Q: The target is a HAMP domain-containing histidine kinase from a Chitinophagaceae bacterium, with this sequence: MKNMIAEQQTTSRLFQLVEQLVRSSQPSLTKSHSCVVNDIPEDLLVHTDQEMLSTVISGMLGIAITNAKDSCIRISATMNSNMVNLDLRDYNRFNSYSSASGLRHMQTLVSRIGGTLALVSRRQGEKTIALSFPCRQDAA

The starting binder is this nanobody: QVQLQESGGGLVQAGGSLRLSCAASGSDISRGVVGWYRQAPGKQREFVAISHRDQEFPAGSVKGRFTISRDNAKNTVYLQMNSLEPEDTAVYYCNVFLNGVEYWGQGTQVTVSA

Predicted complex (target, then binder):
């Protein structure tokens, strides 16, 4: 039984989905004097549960913005072999939400889309919130 | 592949100005996220200014003093640095993010003497 009740999977442009979420985050960005640069390819299509993906990305933005002060958060994405890799990058230090429930909630949602979520510190002070999830590749 | 070559660094007295240049080769960077970062000895690399789709995003610590610009016809990014302070002393790196790949220049030293 492949699907008893299909999750609301749709094909959408990842750029537009993220742009809407960034717009919704504008009050928080203004308060922290920060910006988000959406560098996702405009033609990158994803077929997935859009509501769950939006919730995950909103949570990632919340973590990054909570740590932001006078900073710029860069969002990028690539697709390899039906895996989407979406990164939020900032050279400022991230403070995860102190609430463990918020972090566990995001991990739960990510696992429901078959993905992984990591906080990565890279050389030169870069901090990355990295999301990977499987996605059917649709020809445009 | 993108290659980045910074120039324009050097020694300057406090209150002075410098203009950094970053010439890109290998690919057109006009659609990329371009920026300047800096790293002082013993410190983490930090954001200075980013340009994306002809909008500029300077860091708060340099807002009003530093201006990022680009000339897409020359495939070049600039950082105009005015009212320099000793705390601006660092190696300045050009950065381009294009098509999911991040490119860094070799850096140029800026030293601001009191």
């Amino acid at each position: 039984m492949k699907n008893m009740i299909a999750e609301q999977q749709t094909t959408s442009r990842l750029f537009q989905l993220v742009e809407q979420l960034v717009r919704s985050s504008q009050p928080s960005l203004t308060k922290s004097h920060s910006c988000v640069v959406n560098d996702i390819p405009e033609d990158l299509l994803v077929h997935t549960d859009q509501e769950m993906l939006s919730t995950v990305i909103s949570g990632m933005l919340g973590i990054a913005i909570t740590n932001a002060k006078d900073s710029c958060i860069r969002i990028s994405a690539t697709m390899n072999s039906n895996m989407v890799n979406l990164d939020l990058r900032d050279y400022n230090r991230f403070n995860s939400y102190s609430s463990a429930s918020g972090l566990r909630h995001m991990q739960t949602l990510v696992s429901r889309i078959g993905g992984t979520l990591a906080l990565v510190s890279r050389r030169q002070g870069e901090k990355t919130i990295a999301l990977s999830f499987p996605c059917r590749q649709d020809a445009a | 592949q993108v290659q980045l070559q910074e120039s324009g660094g050097g020694l300057v007295q406090a209150g002075g100005s410098l203009r950094l240049s970053c010439a890109a080769s290998g690919s057109d960077i006009s659609r990329g996220v371009v920026g300047w970062y800096r790293q002082a000895p013993g410190k983490q690399r930090e954001f200075v200014a980013i340009s994306h789709r002809d909008q500029e995003f300077p860091a708060g610590s340099v807002k009003g003093r530093f201006t990022i610009s680009r000339d897409n016809a020359k495939n070049t990014v600039y950082l105009q640095m005015n009212s320099l302070e000793p705390e601006d002393t660092a190696v300045y790196y050009c950065n381009v993010f294009l098509n999911g790949v991040e490119y860094w220049g070799q850096g140029t030293q800026v030293t601001v003497s009191a």

A: Every structure and binding outcome here comes from computation, not experiment.

Q: Numbering each chain sequentially, what does p.Gly100Arg in the binder's CDR3 do?

A: It brings a large predicted gain and becomes the running best. The starting design has no reliably modelled pose, whereas Arg100 rests against target Thr78 in a strand. A long side chain may help settle the loop, though one contact hardly explains so large an effect.

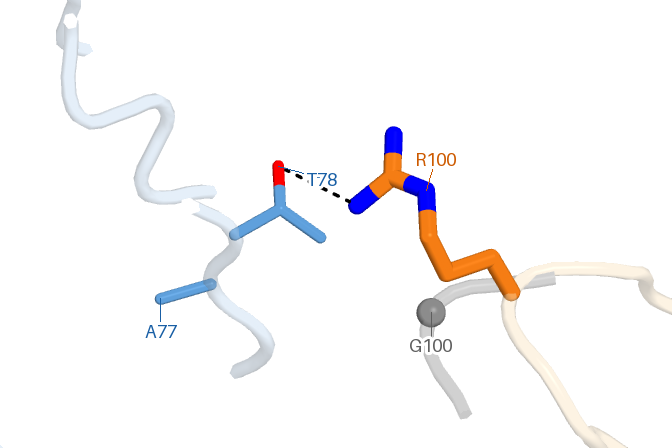
Binder p.Gly100Arg near target Ala77 and Thr78, with old side chains gray, new ones orange and target residues blue in the close-ups. Only one of the repeated predictions is pictured each time, with dashes for its possible hydrogen bonds; the description keeps to bonds found in a majority of the models.

Q: What about p.Val101Asp, next door in CDR3?

A: It is predicted to impair binding and is dropped. Neither side chain holds a contact with the target. Binder Phe97 gains packing on target Arg74 while binder Arg45 loses it on target Tyr91, so the effect may be indirect.

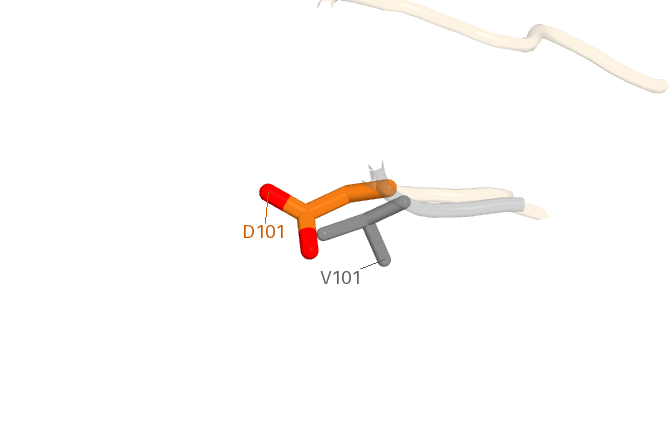
Binder p.Val101Asp, with no target residue close enough to draw.

Q: How does p.Gly32Leu/p.Glu56Thr fare, in CDR1 and CDR2?

A: The pair gives a predicted loss and is discarded. Neither position consistently touches the target, before or after. Binder Phe97 and Arg45 change contacts as in the previous trial, but neither mutation can be singled out as the cause.

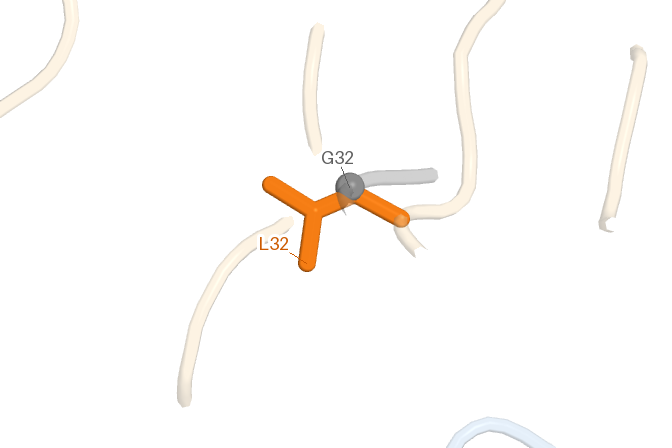
Binder p.Gly32Leu, with no target residue near enough to show.

Q: And p.Arg53Leu in CDR2?

A: Predicted binding is greatly reduced, so Arg53 stays. It forms a salt bridge with Glu42 in a target loop, while leucine makes no lasting contact. Losing that charge pair is the likely cost, and a new hydrogen bond from binder Asn95 to target Arg74 does not make up for it.

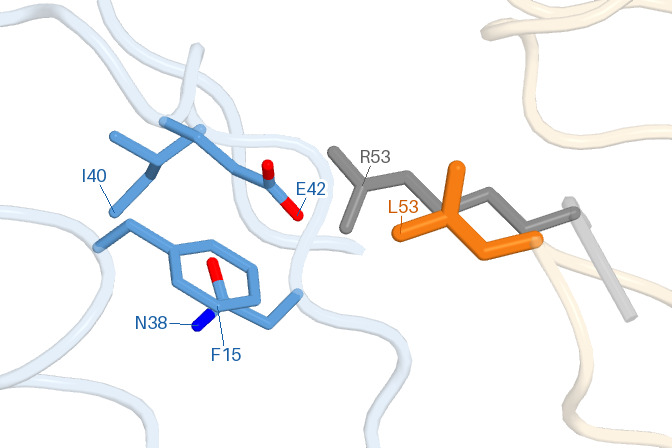
Binder p.Arg53Leu near target Phe15, Asn38, Ile40 and Glu42.

Q: What happens with p.Arg53Lys/p.Asp54Thr in the same loop?

A: Predicted binding is essentially unchanged, and the running best stands. Lysine preserves the salt bridge with target Glu42, and neither residue at binder position 54 engages the target. Set beside the leucine result, this suggests that position 53 needs a positive charge, which either basic residue supplies.

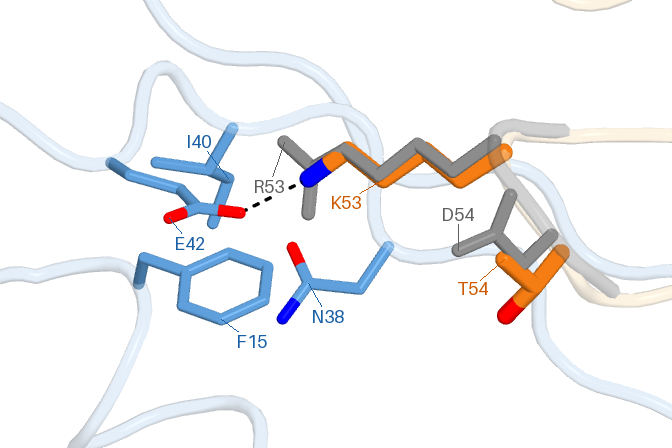
Binder p.Arg53Lys/p.Asp54Thr near target Phe15, Asn38, Ile40 and Glu42.

Q: What does p.Phe57Leu do, further along CDR2?

A: It is predicted to be harmless, but is not adopted. Phenylalanine lies against target Cys35 and Val37, and leucine keeps only the Cys35 contact. The aromatic ring seems dispensable here.

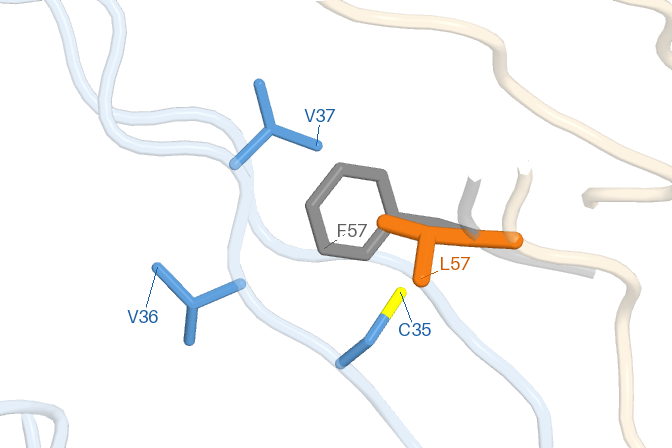
Binder p.Phe57Leu beside target Cys35, Val36 and Val37.

Q: How about p.Arg53Lys/p.Pro58Val, both in CDR2?

A: Together they are predicted to improve binding, and both join the running best. Lys53 keeps the bridge to target Glu42, while position 58 has no stable contact either way. Nearby, binder Ile50 now packs against target Val37, binder Gln55 hydrogen-bonds to the backbone of target Val36, and binder Phe57 reaches target His33. Replacing a rigid proline might let the loop settle closer, but this trial does not separate the two mutations.

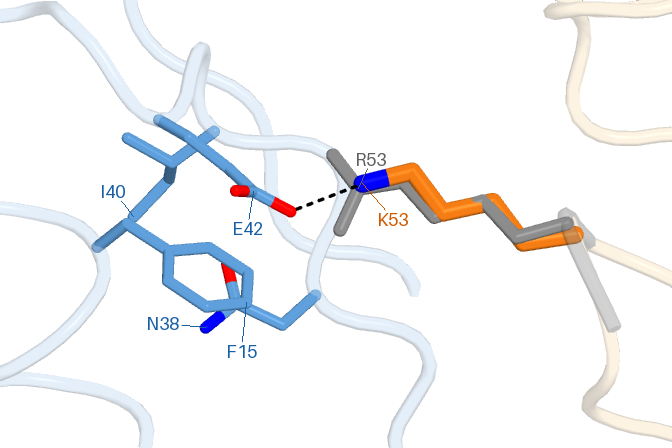
Binder p.Arg53Lys with target Phe15, Asn38, Ile40 and Glu42.

Q: Back in CDR3, what comes of p.Phe97Asp?

A: The result is a predicted gain, and Asp97 is carried forward. Phenylalanine lies against target Ser76 and Arg89. Aspartate instead nestles against target Arg74 and Tyr91, making a salt bridge to the first and a hydrogen bond to the second. A small acid plausibly suits this arginine-rich surface better than a nonpolar ring.

The surroundings adjust too. Binder Val33 meets target Arg74, and binder Arg45 gains a hydrogen bond to the backbone of target Tyr91 and a salt bridge with target Glu126. Binder Gln39 loses its hydrogen bond to target Gln124, and binder Glu102 gives up salt bridges with target Arg74 and Arg89.

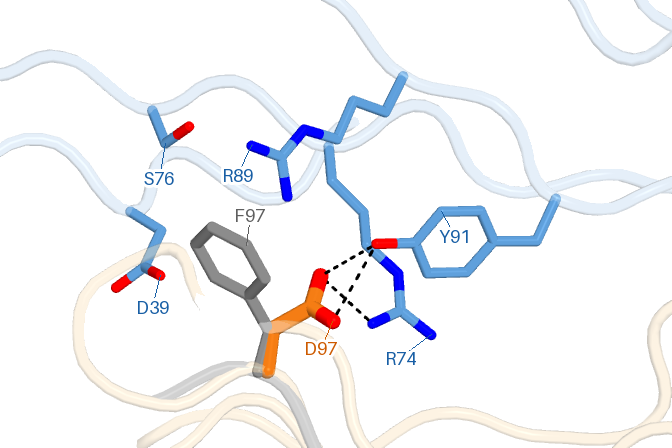
Binder p.Phe97Asp among target Asp39, Arg74, Ser76, Arg89 and Tyr91.

Q: What is the effect of p.Glu102Gln in CDR3?

A: Predicted binding holds level, so Glu102 remains. In the running best it packs against target Tyr91 and pairs with target Arg122. Glutamine keeps the packing but trades the salt bridge for a hydrogen bond to target Glu126, which loses its bridge to binder Arg45. New hydrogen bonds, also from binder Arg45 and Gly60, may offset those losses.

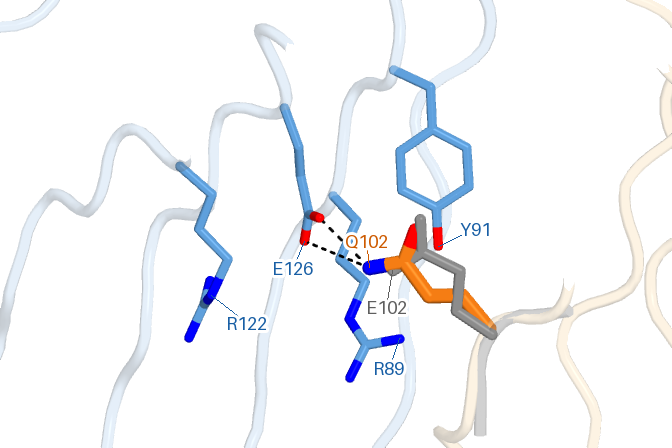
Binder p.Glu102Gln near target Arg89, Tyr91, Arg122 and Glu126.

Q: And p.Gly35Tyr in CDR1?

A: That is a large predicted loss, and it is rejected. Glycine only grazes target Arg74. Tyrosine packs against and hydrogen-bonds to target Tyr91, but the pose shifts. Binder Val33 leaves target Val37, binder Tyr37 loses its hydrogen bond to target Arg74, and binder Arg45 lets go of the target Tyr91 backbone. The ring probably does not fit in the original arrangement, so its own contacts come at the expense of others.

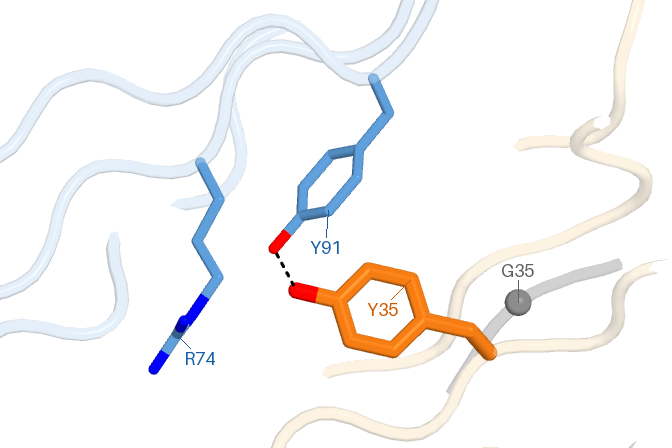
Binder p.Gly35Tyr beside target Arg74 and Tyr91.

Q: What does p.Glu102Ala do in CDR3?

A: It is predicted to be harmless, with no change to the running best. Alanine merely brushes target Tyr91 and cannot pair with target Arg122, and the bridge from binder Arg45 to target Glu126 also goes. Since glutamine is tolerated too, these two salt bridges appear to contribute little.

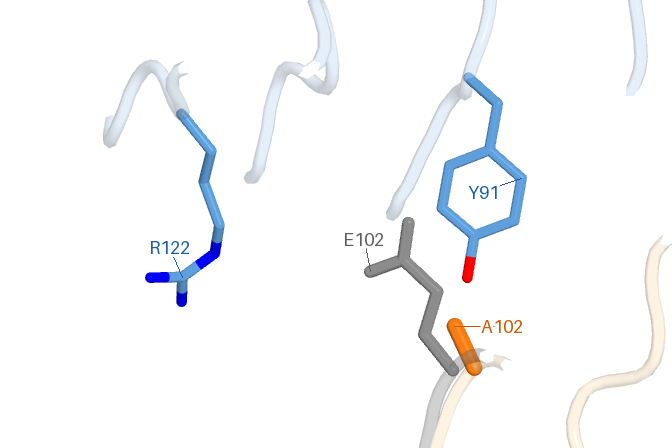
Binder p.Glu102Ala with target Tyr91 and Arg122.

Q: What about the reversion p.Arg100Gly?

A: Predicted binding is about the same, and Arg100 is retained. By now the arginine lies along target Ser76, Ala77 and Thr78, hydrogen-bonds to both hydroxyl-bearing residues and forms a salt bridge with target Asp87. Its backbone hydrogen-bonds to target Arg89, although their like charges sit close together.

Glycine loses all of this, while binder Arg45 and Glu102 gain hydrogen bonds to target Arg93 and Tyr91, respectively. The mutations adopted since the first trial may now hold the pose without the arginine's help.

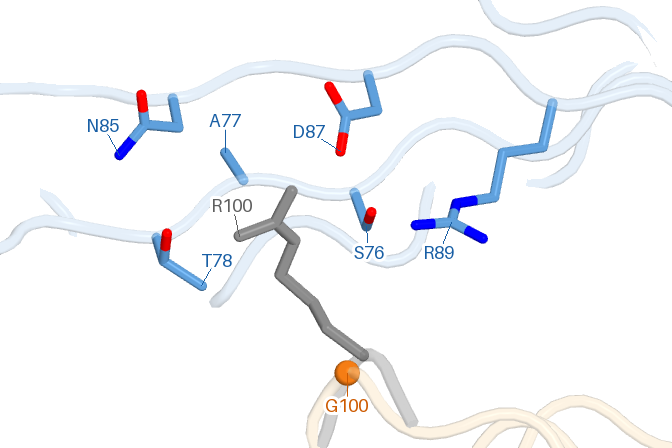
Binder p.Arg100Gly near target Ser76, Ala77, Thr78, Asp87 and Arg89.

Q: How does p.Phe57Gln/p.Arg100Val fare, across CDR2 and CDR3?

A: There is no clear predicted gain or loss, and neither is kept. Binder Phe57 spans target His33, Ser34 and Cys35, whereas glutamine touches only Cys35. Val100 retains just the packing on target Thr78. Both smaller footprints seem sufficient, in line with earlier trials at these positions.

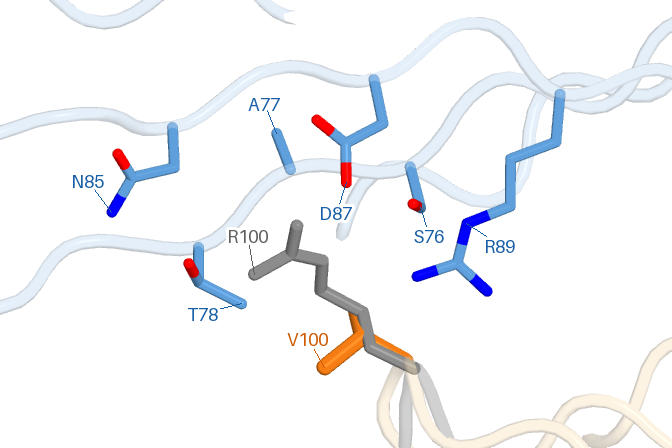
Binder p.Arg100Val near target Ser76, Thr78, Asp87 and Arg89.

Q: And p.Arg100Trp?

A: Tryptophan leaves predicted binding much as it is, so it is passed over. It spreads across target Arg74, Ile75, Ser76, Asp87 and Arg89, replaces the Asp87 salt bridge with a hydrogen bond and keeps the backbone bond to Arg89. There seems to be room for bulk, but no reward for it.

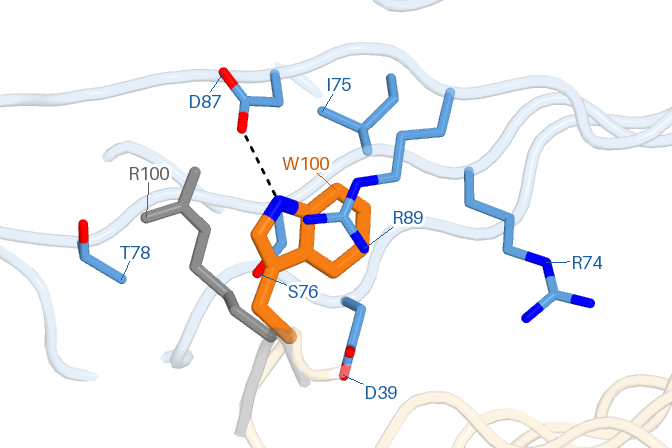
Binder p.Arg100Trp among target Arg74, Ile75, Ser76, Asp87 and Arg89.

Q: What does p.Arg100Ile give?

A: It is predicted to be neutral, and the running best stands. Isoleucine rests on target Thr78 without any of arginine's polar contacts. In this background, neither charge nor size appears to matter much at binder position 100.

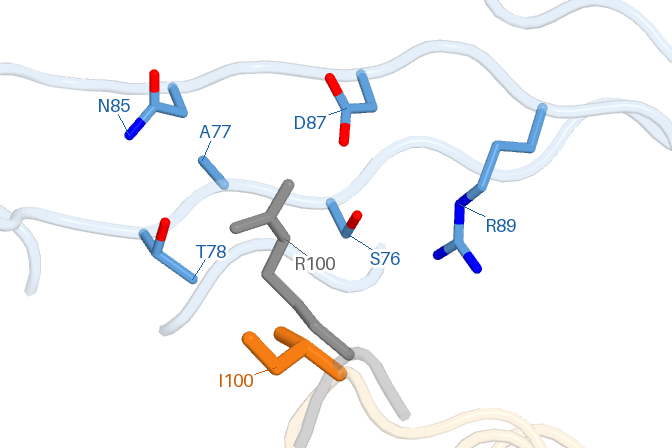
Binder p.Arg100Ile near target Ser76, Thr78, Asp87 and Arg89.

Q: What follows from p.Val58Ala in CDR2?

A: Predicted binding is little changed, and Val58 stays. Neither residue makes a persistent target contact. If this position contributed to the earlier predicted gain, removing proline probably mattered more than adding valine.

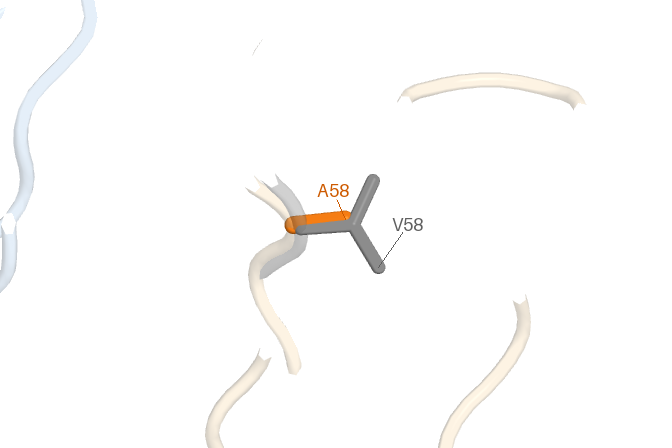
Binder p.Val58Ala, with no target residue close enough to appear.

Q: How about p.Ile50Arg, also in CDR2?

A: It is predicted to be very harmful and is discarded. Isoleucine packs against target Val37, Cys72 and Arg74, and with arginine the model no longer finds a reliable pose. A long, positive side chain is probably a poor match for a largely nonpolar patch with another arginine beside it.

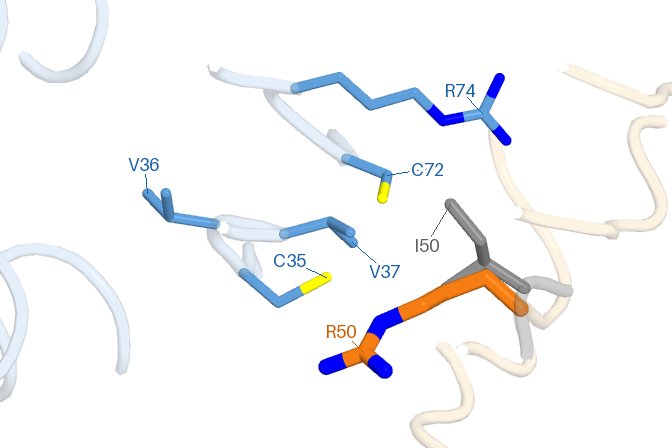
Binder p.Ile50Arg near target Cys35, Val37, Cys72 and Arg74.

Q: And p.Val33Glu in CDR1?

A: It is predicted to impair binding severely, so Val33 is kept. Valine sits against target Val37, Asp39 and Arg74. Glutamate instead forms salt bridges with target Arg74 and Arg89 and a hydrogen bond to target Tyr91, and the pose moves. Binder Tyr37 loses target Arg74, and binder Arg45 loses its bonds to target Tyr91 and Glu126. An acid may be unwelcome next to target Asp39, reaching the arginines only by displacing the binder.

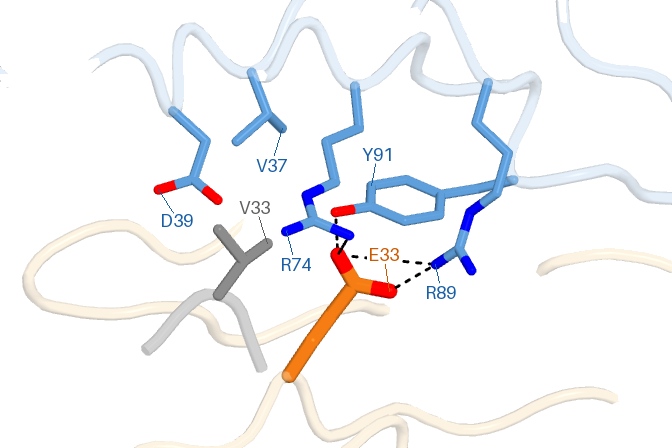
Binder p.Val33Glu among target Val37, Asp39, Arg74, Arg89 and Tyr91.

Q: Which design is best overall?

A: It carries p.Arg53Lys/p.Pro58Val/p.Phe97Asp/p.Gly100Arg, with a confidently modelled interface and a large predicted gain over the start. Its sequence is: QVQLQESGGGLVQAGGSLRLSCAASGSDISRGVVGWYRQAPGKQREFVAISHKDQEFVAGSVKGRFTISRDNAKNTVYLQMNSLEPEDTAVYYCNVDLNRVEYWGQGTQVTVSA

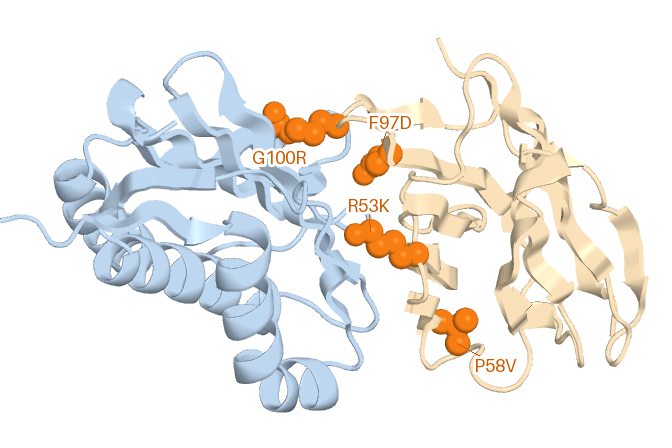
The whole final complex, with the target pale blue, the binder pale orange and side chains that differ from the start as orange spheres.

Q: What does this target want from a binder?

A: The predictions favor a binder built around target Arg74, Tyr91 and Val37. They favor a small acid at binder position 97 to engage Arg74 and Tyr91, nonpolar side chains at binder positions 33 and 50 to cover Val37, and lysine or arginine at binder position 53 to meet target Glu42. Binder position 35 does better as glycine than with a large ring.

Other modelled contacts are untested by mutation. Binder Tyr37 and Asn95 hydrogen-bond to target Arg74 and, with binder Trp104, pack around target Tyr91. Binder Phe47 rests on target Ser71 and Cys72, and binder His52 hydrogen-bonds to target Asp39.

Binder positions 57 and 102 tolerate the replacements tried, as does 58 with alanine. Arginine at binder position 100 is predicted to help greatly at first, yet becomes replaceable later. The predictions argue against arginine at binder position 50, glutamate at 33, tyrosine at 35, losing the charge at 53 and, less strongly, aspartate at 101. Extra salt bridges or hydrogen bonds bring no predicted benefit here when they come with a displaced pose.